# An antibody Fv against the loop surface of a Ycf48/Hcf136-like protein

The surface covered by this antibody consists mostly of loops, with exposed aromatic and aliphatic side chains, accessible backbone groups and some charged residues. It belongs to a photosynthesis system II assembly factor Ycf48/Hcf136-like domain-containing protein from a candidate division TA06 bacterium. Every structure and binding effect described here is predicted by computation rather than measured.

Target sequence: MSKRGLVVLGVMLLFLATPVRPGGVDSDPKHLPDTHRKLNGVCTVTEALTWAVGDSGIILRRGGSPAWQPVDVAGIVQEHWDFHGVSFLNSNIGWVVGEKNGDPNSHLGIVLKTTNGGQTWFISWPSPPPGVRAIPFSDIHFANQRHGWITAGEKYMLRTNDGGYTWVWMLTEGRGG

Starting Fv: VH: EVQLQQSGAELVKPGASVKLSCTASGFTLYYYYMHWVKQRPEQGLEWIGRIIPAVGNIKYDPKFQGKATITADTSSNTAYLQLSSLTSEDTAVYYCARDPLMQYWGQGTTLTVSS VL: DIVLTQSQKFMSTSVGDRVSVTCKASQNLDFVVAWYQQKPGQSPKALIYSADLRESGVPDRFTGSGSGTDFTLTISNVQSEDLAEYFCQQHFNELPTFGGGTKLEIK

Modelled complex:
Amino acid sequence: MSKRGLVVLGVMLLFLATPVRPGGVDSDPKHLPDTHRKLNGVCTVTEALTWAVGDSGIILRRGGSPAWQPVDVAGIVQEHWDFHGVSFLNSNIGWVVGEKNGDPNSHLGIVLKTTNGGQTWFISWPSPPPGVRAIPFSDIHFANQRHGWITAGEKYMLRTNDGGYTWVWMLTEGRGG
Amino acid sequence: EVQLQQSGAELVKPGASVKLSCTASGFTLYYYYMHWVKQRPEQGLEWIGRIIPAVGNIKYDPKFQGKATITADTSSNTAYLQLSSLTSEDTAVYYCARDPLMQYWGQGTTLTVSS
Amino acid sequence: DIVLTQSQKFMSTSVGDRVSVTCKASQNLDFVVAWYQQKPGQSPKALIYSADLRESGVPDRFTGSGSGTDFTLTISNVQSEDLAEYFCQQHFNELPTFGGGTKLEIK
């Protein structure tokens, strides 16, 4: 038997067993896949459950294992959206917000909602007021399953009282009127 | 003002296809939900599906999968419902409605499927 | 499918009365219920969303209540123009369904 085969197995076992010390960098691709895409938002739900979101359709979930798992959203061209904010109330109910990418003259915002821990998603689409279009959504927070807020562009916040089925647009400028 | 103008009544034979239209005025369809709803006198209201043109996302009730095709043409500000393989069960009034809570409704299009 | 049952198909009342239209769901919907009014020969009109929130321009005499599986639309001080059919609707799972409707007659 070749001694070289044993060295390969030993190296693989060492990677699985070695913790990263505080102040160090964990560069193990099995813990966080190399996406070459910017991460923009993070939400820790419990000690064992964290979500992260980023550019070009990245949604990542870490729960029940040490590795981050990519999450797919059916019904959209996922890589056409940059995700900026994520808010989960518990392991099941959560929201992701972002903007359409690839057109510098269009920053159309989107809201995604799950009620089953990211297994399926549906679009919680805020209808814009007249004359308002192409506004990115940057952050989202929910206090409970009905009441939440979104920051949108330079001038708006959105509020929901029904879990994101409808939204009220609130203008944050013009208080000197 | 927000208005949804639907195409006129249709009389078609079983096995044919039909394409119903819903033209928006007072808003740009691209940025809004558009729903389609079927109404029969004894069966009430049935949601068929909806489109969000800005996302290119379409959702159907499973009962209408393969029967209905929802599209939108943003250059004409018009949504469409195509119904295929028509039967007497497709005889109904069809409505378009805007937004997730269906706050704005078209006037309805009567479809009659008769041999 | 989530089934919404409106047990009364017809109700008869007089101007000035108070009536309640009920809607029972086959599962817990929390608050994700809407109410629609359809007058004869007209398209449906939204009245109530999220069980108890009134649409803009809807008179105060229309109130929604309930949560979970039992929902009610109450019309106080009924007017002659309230002659209509009333439907509940749910959006709980992104597959909306409607109740069978309740026709309100005004004496």

Numbering is sequential along each chain and follows no antibody scheme. Binder residues carry VH or VL, and unprefixed residues belong to the target. Each mutant is built from, and compared with, the working design, meaning the best design up to that point.

## CDR-H1 and CDR-H2 around W125

VH Y33->F is computed to be strongly unfavorable. In the starting design, this CDR-H1 tyrosine lies against W125 and hydrogen-bonds to the backbone of I123 and W125. The mutant yields no reliable pose, so its contacts cannot be read. Phenylalanine keeps the ring and lacks only the hydroxyl, which suggests that a polar tip suits this spot beside the target backbone.

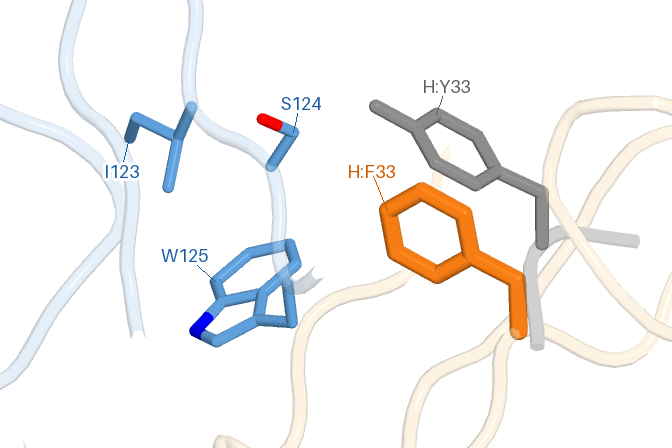
VH Y33->F is shown near I123, S124 and W125, with the old side chain in gray, the new one in orange and target residues in blue. Dashes in these pictures mark polar contacts in a single prediction; the text follows the consensus of the predictions, so the two can differ.

For VH I52->L, in CDR-H2, the predicted effect is positive. Isoleucine touches I123 and W125, whereas leucine touches only W125. The hydrogen bonds from VH Y33 to the target backbone and from VH D99 to S127 also disappear, so the contacts do not explain the gain. Evidently the VH Y33 bonds need not appear in every favorable model. VH L52 enters the working design.

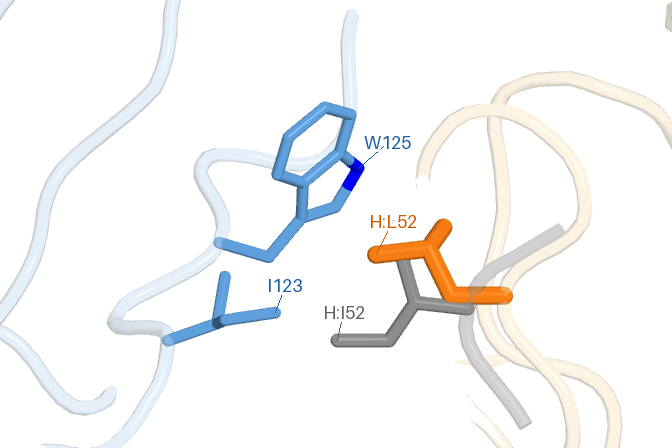
VH I52->L is shown with I123 and W125.

VH L52->F/VL Y49->S has a large negative predicted effect. The phenylalanine keeps contact with W125 and reaches L108, while the serine gives up the framework tyrosine's faint contact with T166. Nearby, the backbone hydrogen bond of VH Y31 moves from W125 to S127, VH Y32 leaves its packing against P128, and VH A54 leaves W125. The bulkier ring may displace CDR-H1, although the VL mutation could also contribute.

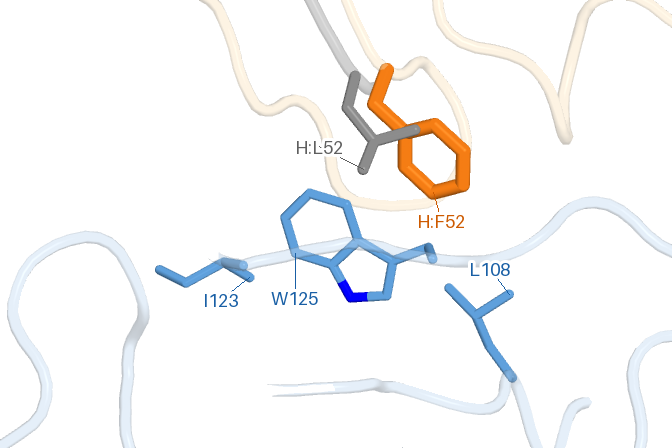
VH L52->F is shown with L108, I123 and W125.

The pair VH Y33->D/VH L52->I is computed to be highly unfavorable. Both original residues rest on W125, and the mutant cannot be placed with confidence. Because the isoleucine merely restores the starting residue, which supports a defined complex, aspartate is the likelier cause. It is short, charged and unable to cover an indole ring. Together with the phenylalanine result, this suggests that VH position 33 needs both ring and hydroxyl.

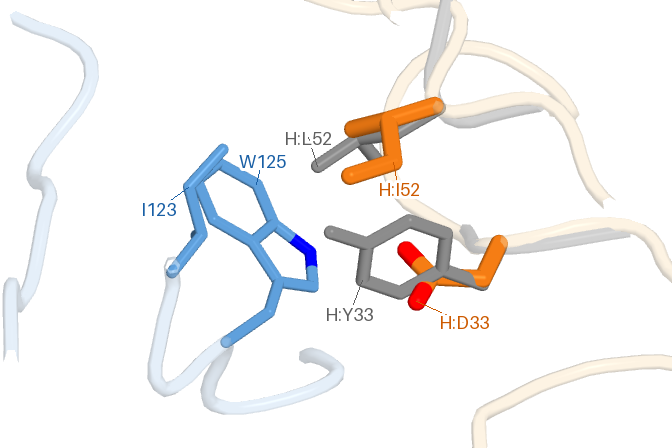
VH Y33->D/VH L52->I is overlaid on the earlier pose, beside I123 and W125.

## Contacts around G75, P128 and D162

VH N57->S/VL V32->S leaves predicted binding essentially unchanged. The CDR-H2 asparagine hydrogen-bonds to the G75 backbone and lies against I123, but serine only grazes them. In CDR-L1, the other serine loses valine's contact with Y165. Meanwhile, VH Y33 regains its bond to the I123 backbone, VH L52 reaches I123, and VH D99 bonds to S127 again. These gains may offset the losses, and neither serine is retained.

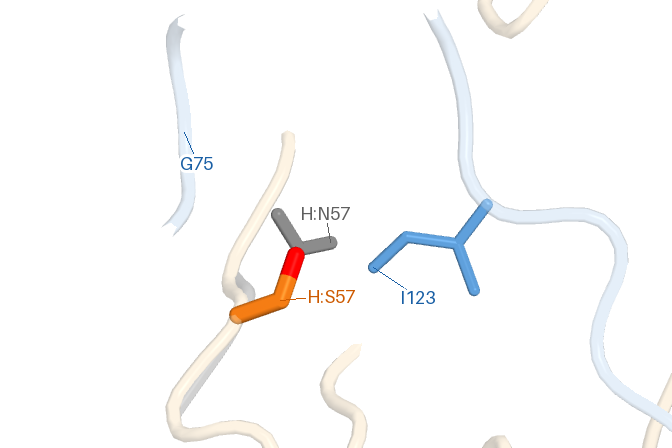
VH N57->S is shown with G75 and I123.

With VH Y31->L, the predicted effect is strongly negative. This CDR-H1 tyrosine spreads over L108, P128 and R133, while its backbone hydrogen-bonds to W125. Leucine keeps only P128 among those packing partners, and the backbone bond switches to S127. The same switch occurs in the mutant carrying VH F52, so the cost may reflect a shifted loop rather than the missing ring itself.

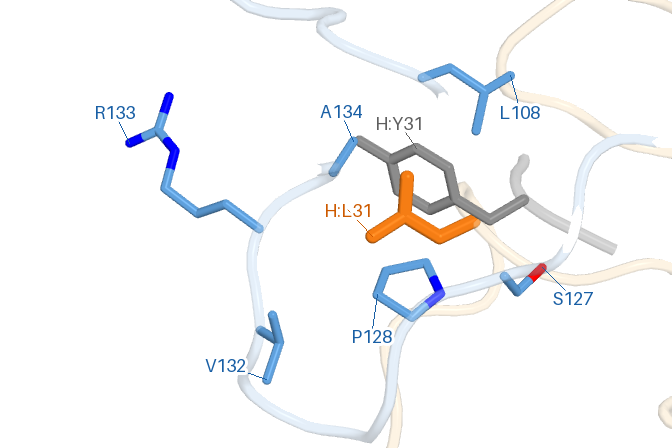
VH Y31->L is shown with L108, S127, P128 and V132 through A134.

VL S50->R, in CDR-L2, is computed to be very unfavorable. Serine hydrogen-bonds to D162, and no dependable pose emerges with arginine. Although arginine could in principle pair with an aspartate, it is much longer than serine and brings a positive charge near R146. Crowding or repulsion could therefore outweigh the attraction.

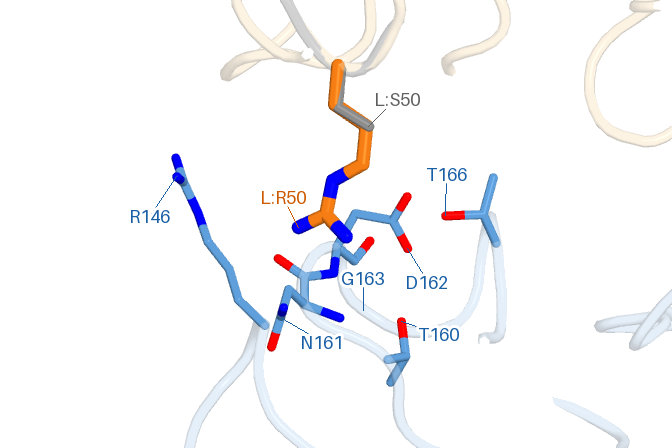
VL S50->R is overlaid on the earlier pose, beside R146, T160 through G163 and T166.

## CDR-H1 and CDR-H2 with the VL rim

For VH Y32->W/VL D30->E, the computed effect is large and negative. VH Y32 lies along S127 and P128 and hydrogen-bonds to the P128 backbone, while VL D30 forms a salt bridge with R146. The mutant has no trustworthy pose. Tryptophan enlarges the ring and removes the hydroxyl, and glutamate holds the same charge farther out. Either could spoil the fit.

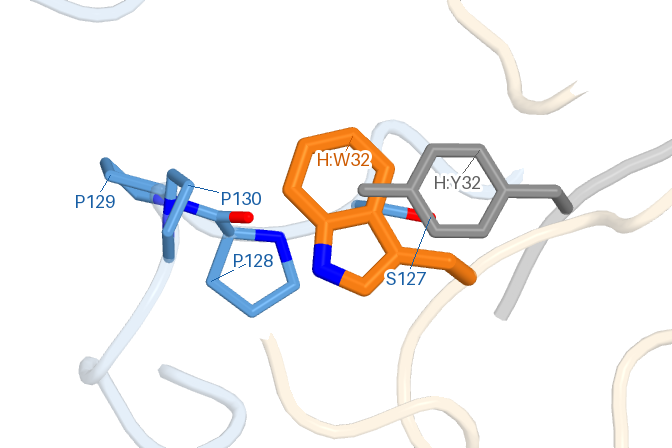
VH Y32->W is shown with S127 and P128 through P130.

VH Y32->K/VL E94->F is likewise computed to be strongly unfavorable, with no well-defined complex. Lysine replaces the flat ring against P128 with a flexible, charged chain. In CDR-L3, glutamate lies against F122, where phenylalanine might seem a natural partner. Any such benefit fails to rescue this pair, and the separate effects remain unknown.

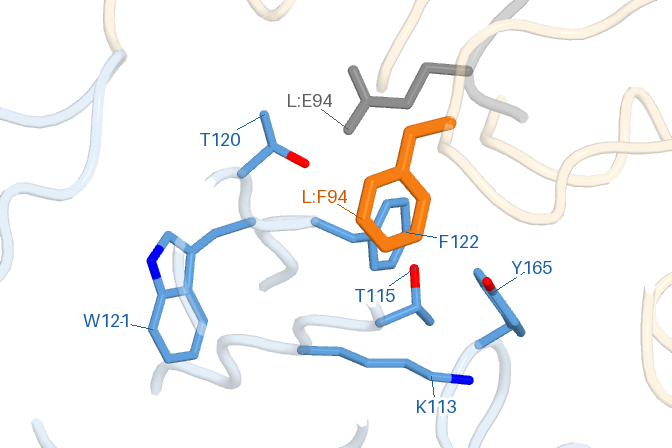
VL E94->F is shown with K113, T115, T120 through F122 and Y165.

The predicted effect of VH Y31->F/VH Y32->H is sharply negative. The original tyrosines both contact P128, and the mutant's placement is unresolved. Both replacements remain aromatic, but histidine is shorter and may not reach the P128 backbone. Every mutant lacking VH Y32 fares poorly, which points toward that residue, though each carries a second mutation.

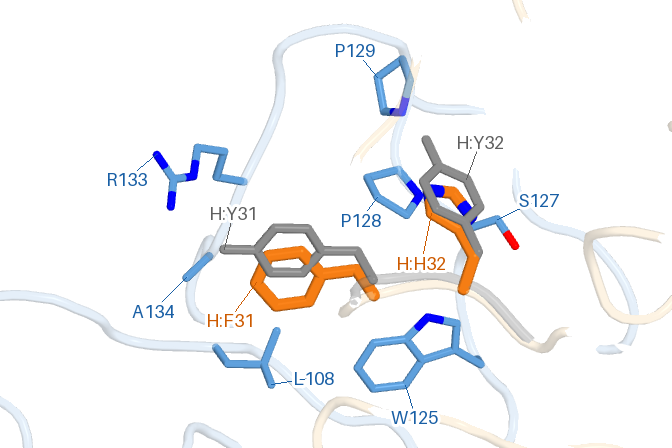
VH Y31->F/VH Y32->H is overlaid on the earlier pose, beside L108, W125, S127 through P129, R133 and A134.

VH V55->P is computed to be unfavorable by a wide margin. This CDR-H2 valine sits in a hydrophobic cluster formed by I76, W81, I123 and W125, and the mutant gives no credible pose. Proline is also nonpolar, but it restricts the backbone and removes an amide hydrogen. It probably distorts the turn that presents this side chain.

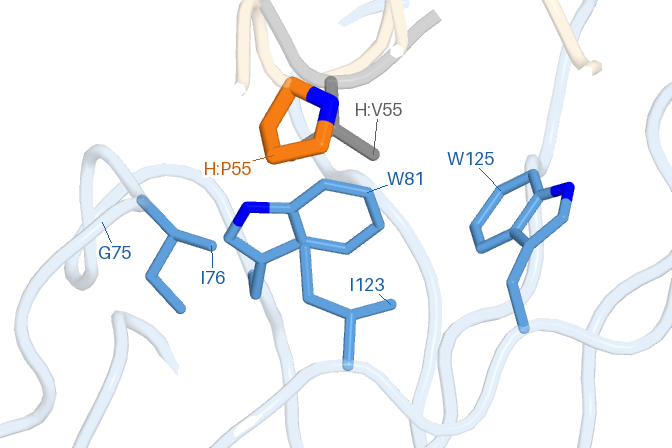
VH V55->P is overlaid on the earlier pose, beside G75, I76, W81, I123 and W125.

## CDR-H3 at Y165 and the neighboring loops

VH N57->H/VH L101->K is computed to be favorable. Histidine rests against G75 and I123, without asparagine's hydrogen bond to the G75 backbone. In CDR-H3, lysine keeps leucine's contact with T166 and extends to Y165, while VH A54 loses contact with W125. The long hydrocarbon stem of lysine can lie along an aromatic ring, which may help here, but the gain cannot be assigned to either mutation alone. Both join the working design.

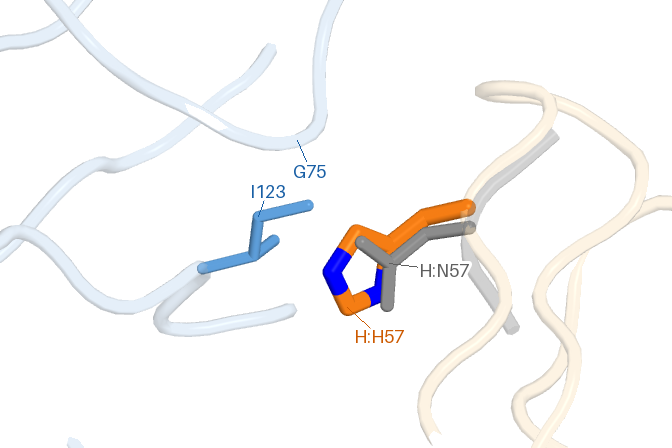
VH N57->H is shown with G75 and I123.

For VH P100->L/VL V32->A, the predicted effect is positive. The CDR-H3 proline contacts S127, whereas leucine lies against Y165 and makes a backbone hydrogen bond to it. Replacing proline frees an amide hydrogen and relaxes the loop, which may permit this arrangement. VL position 32 makes no consistent target contact here as either valine or alanine.

Elsewhere, hydrogen bonds return between VH Y33 and the I123 backbone, VH H57 and the G75 backbone, and VH D99 and S127, while VH Y31 loses R133. The contacts point toward the leucine, although an indirect contribution from alanine is possible. Both mutations are carried forward.

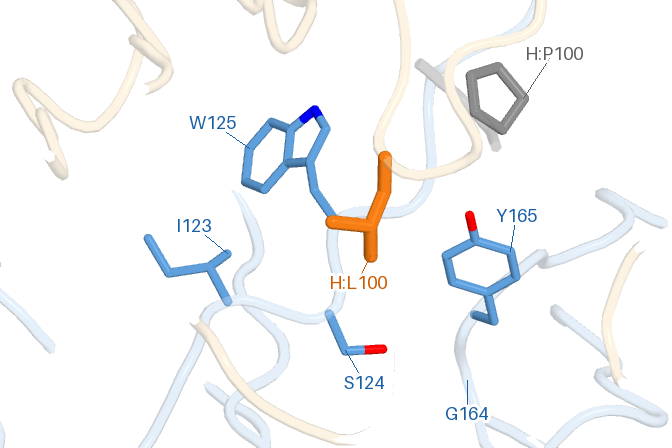
VH P100->L is shown with I123 through W125, G164 and Y165, with the earlier binder overlaid on the new pose.

VH Y31->G is computed to be about neutral. Glycine gives up the tyrosine's packing against L108 and P128 but preserves the backbone hydrogen bond to W125. The earlier leucine mutant loses that bond, suggesting that backbone placement matters more here than side-chain area. The comparison is imperfect because the working design has changed in between. Tyrosine stays.

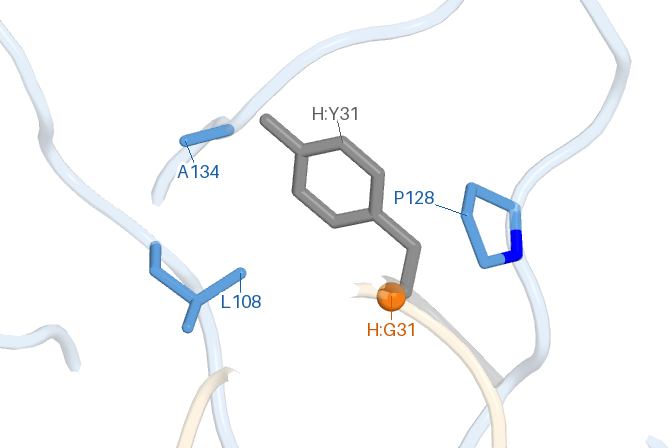
VH Y31->G is shown with L108, P128 and A134.

VH K101->P/VL L53->K has a strongly negative predicted effect. Before mutation, VH K101 lies against Y165 and T166, and VL L53 in CDR-L2 against D162. Afterward, no reliable pose is found. Proline may constrain CDR-H3 next to its backbone bond with Y165, and the new lysine may sit poorly near R146 despite the adjacent aspartate. The two causes cannot be separated.

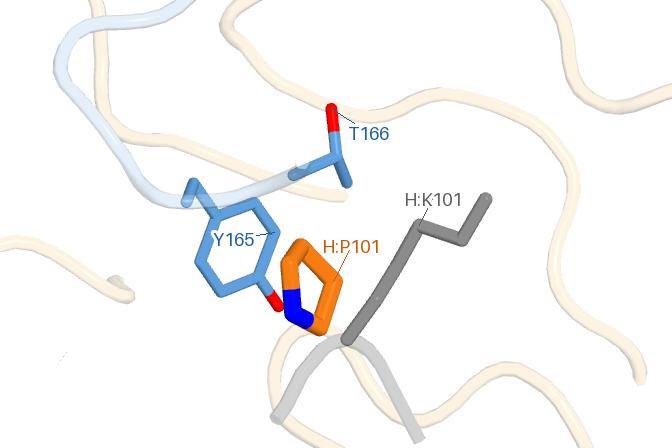
VH K101->P is overlaid on the earlier pose, beside Y165 and T166.

## The complete interface

The best design overall carries VH I52->L/VH N57->H/VH P100->L/VH L101->K/VL V32->A. Its predicted binding is far better than that of the starting Fv, and its interface is modelled with confidence.

Final Fv: VH: EVQLQQSGAELVKPGASVKLSCTASGFTLYYYYMHWVKQRPEQGLEWIGRILPAVGHIKYDPKFQGKATITADTSSNTAYLQLSSLTSEDTAVYYCARDLKMQYWGQGTTLTVSS VL: DIVLTQSQKFMSTSVGDRVSVTCKASQNLDFAVAWYQQKPGQSPKALIYSADLRESGVPDRFTGSGSGTDFTLTISNVQSEDLAEYFCQQHFNELPTFGGGTKLEIK

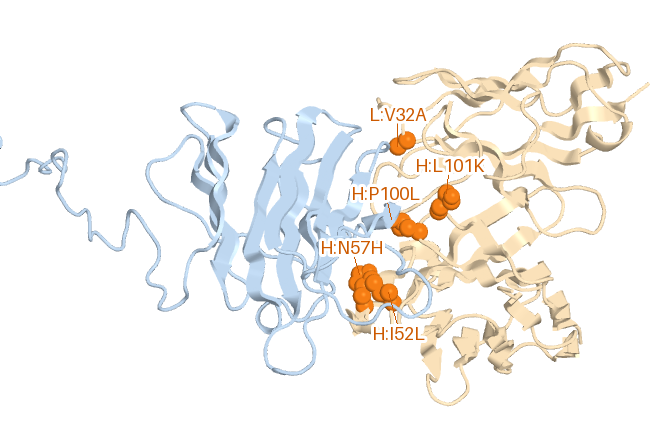
The whole final complex is shown with the target in pale blue, the binder in pale orange and side chains that differ from the start as orange spheres.

Around W125, the predictions favor tyrosine at VH 33, leucine at VH 52 and valine at VH 55, which also reaches W81 and I110 in the final model. They support keeping VH Y32 against P128. VH 31 can do without a side chain, apparently provided that its backbone still meets W125. VH 57 accommodates histidine beside G75 and I123, and tolerates serine in the pair tested.

At Y165 and T166, the favored designs present long side chains from VH L100 and VH K101, with a backbone hydrogen bond from the former. Beside D162, the predictions favor small, polar VL S50 over arginine. VL L53 also contacts D162, and VL D52, itself untested, pairs with R146.

The clearest changes to avoid are phenylalanine or aspartate at VH 33, leucine at VH 31, proline at VH 55 and arginine at VL 50. Replacing VH Y32, enlarging VH 52 to phenylalanine and placing proline at VH 101 are also suspect, though seen only alongside other mutations. Overall, the predictions favor closely sized side chains on the target's aromatic residues, held by loops that can hydrogen-bond to its exposed backbone.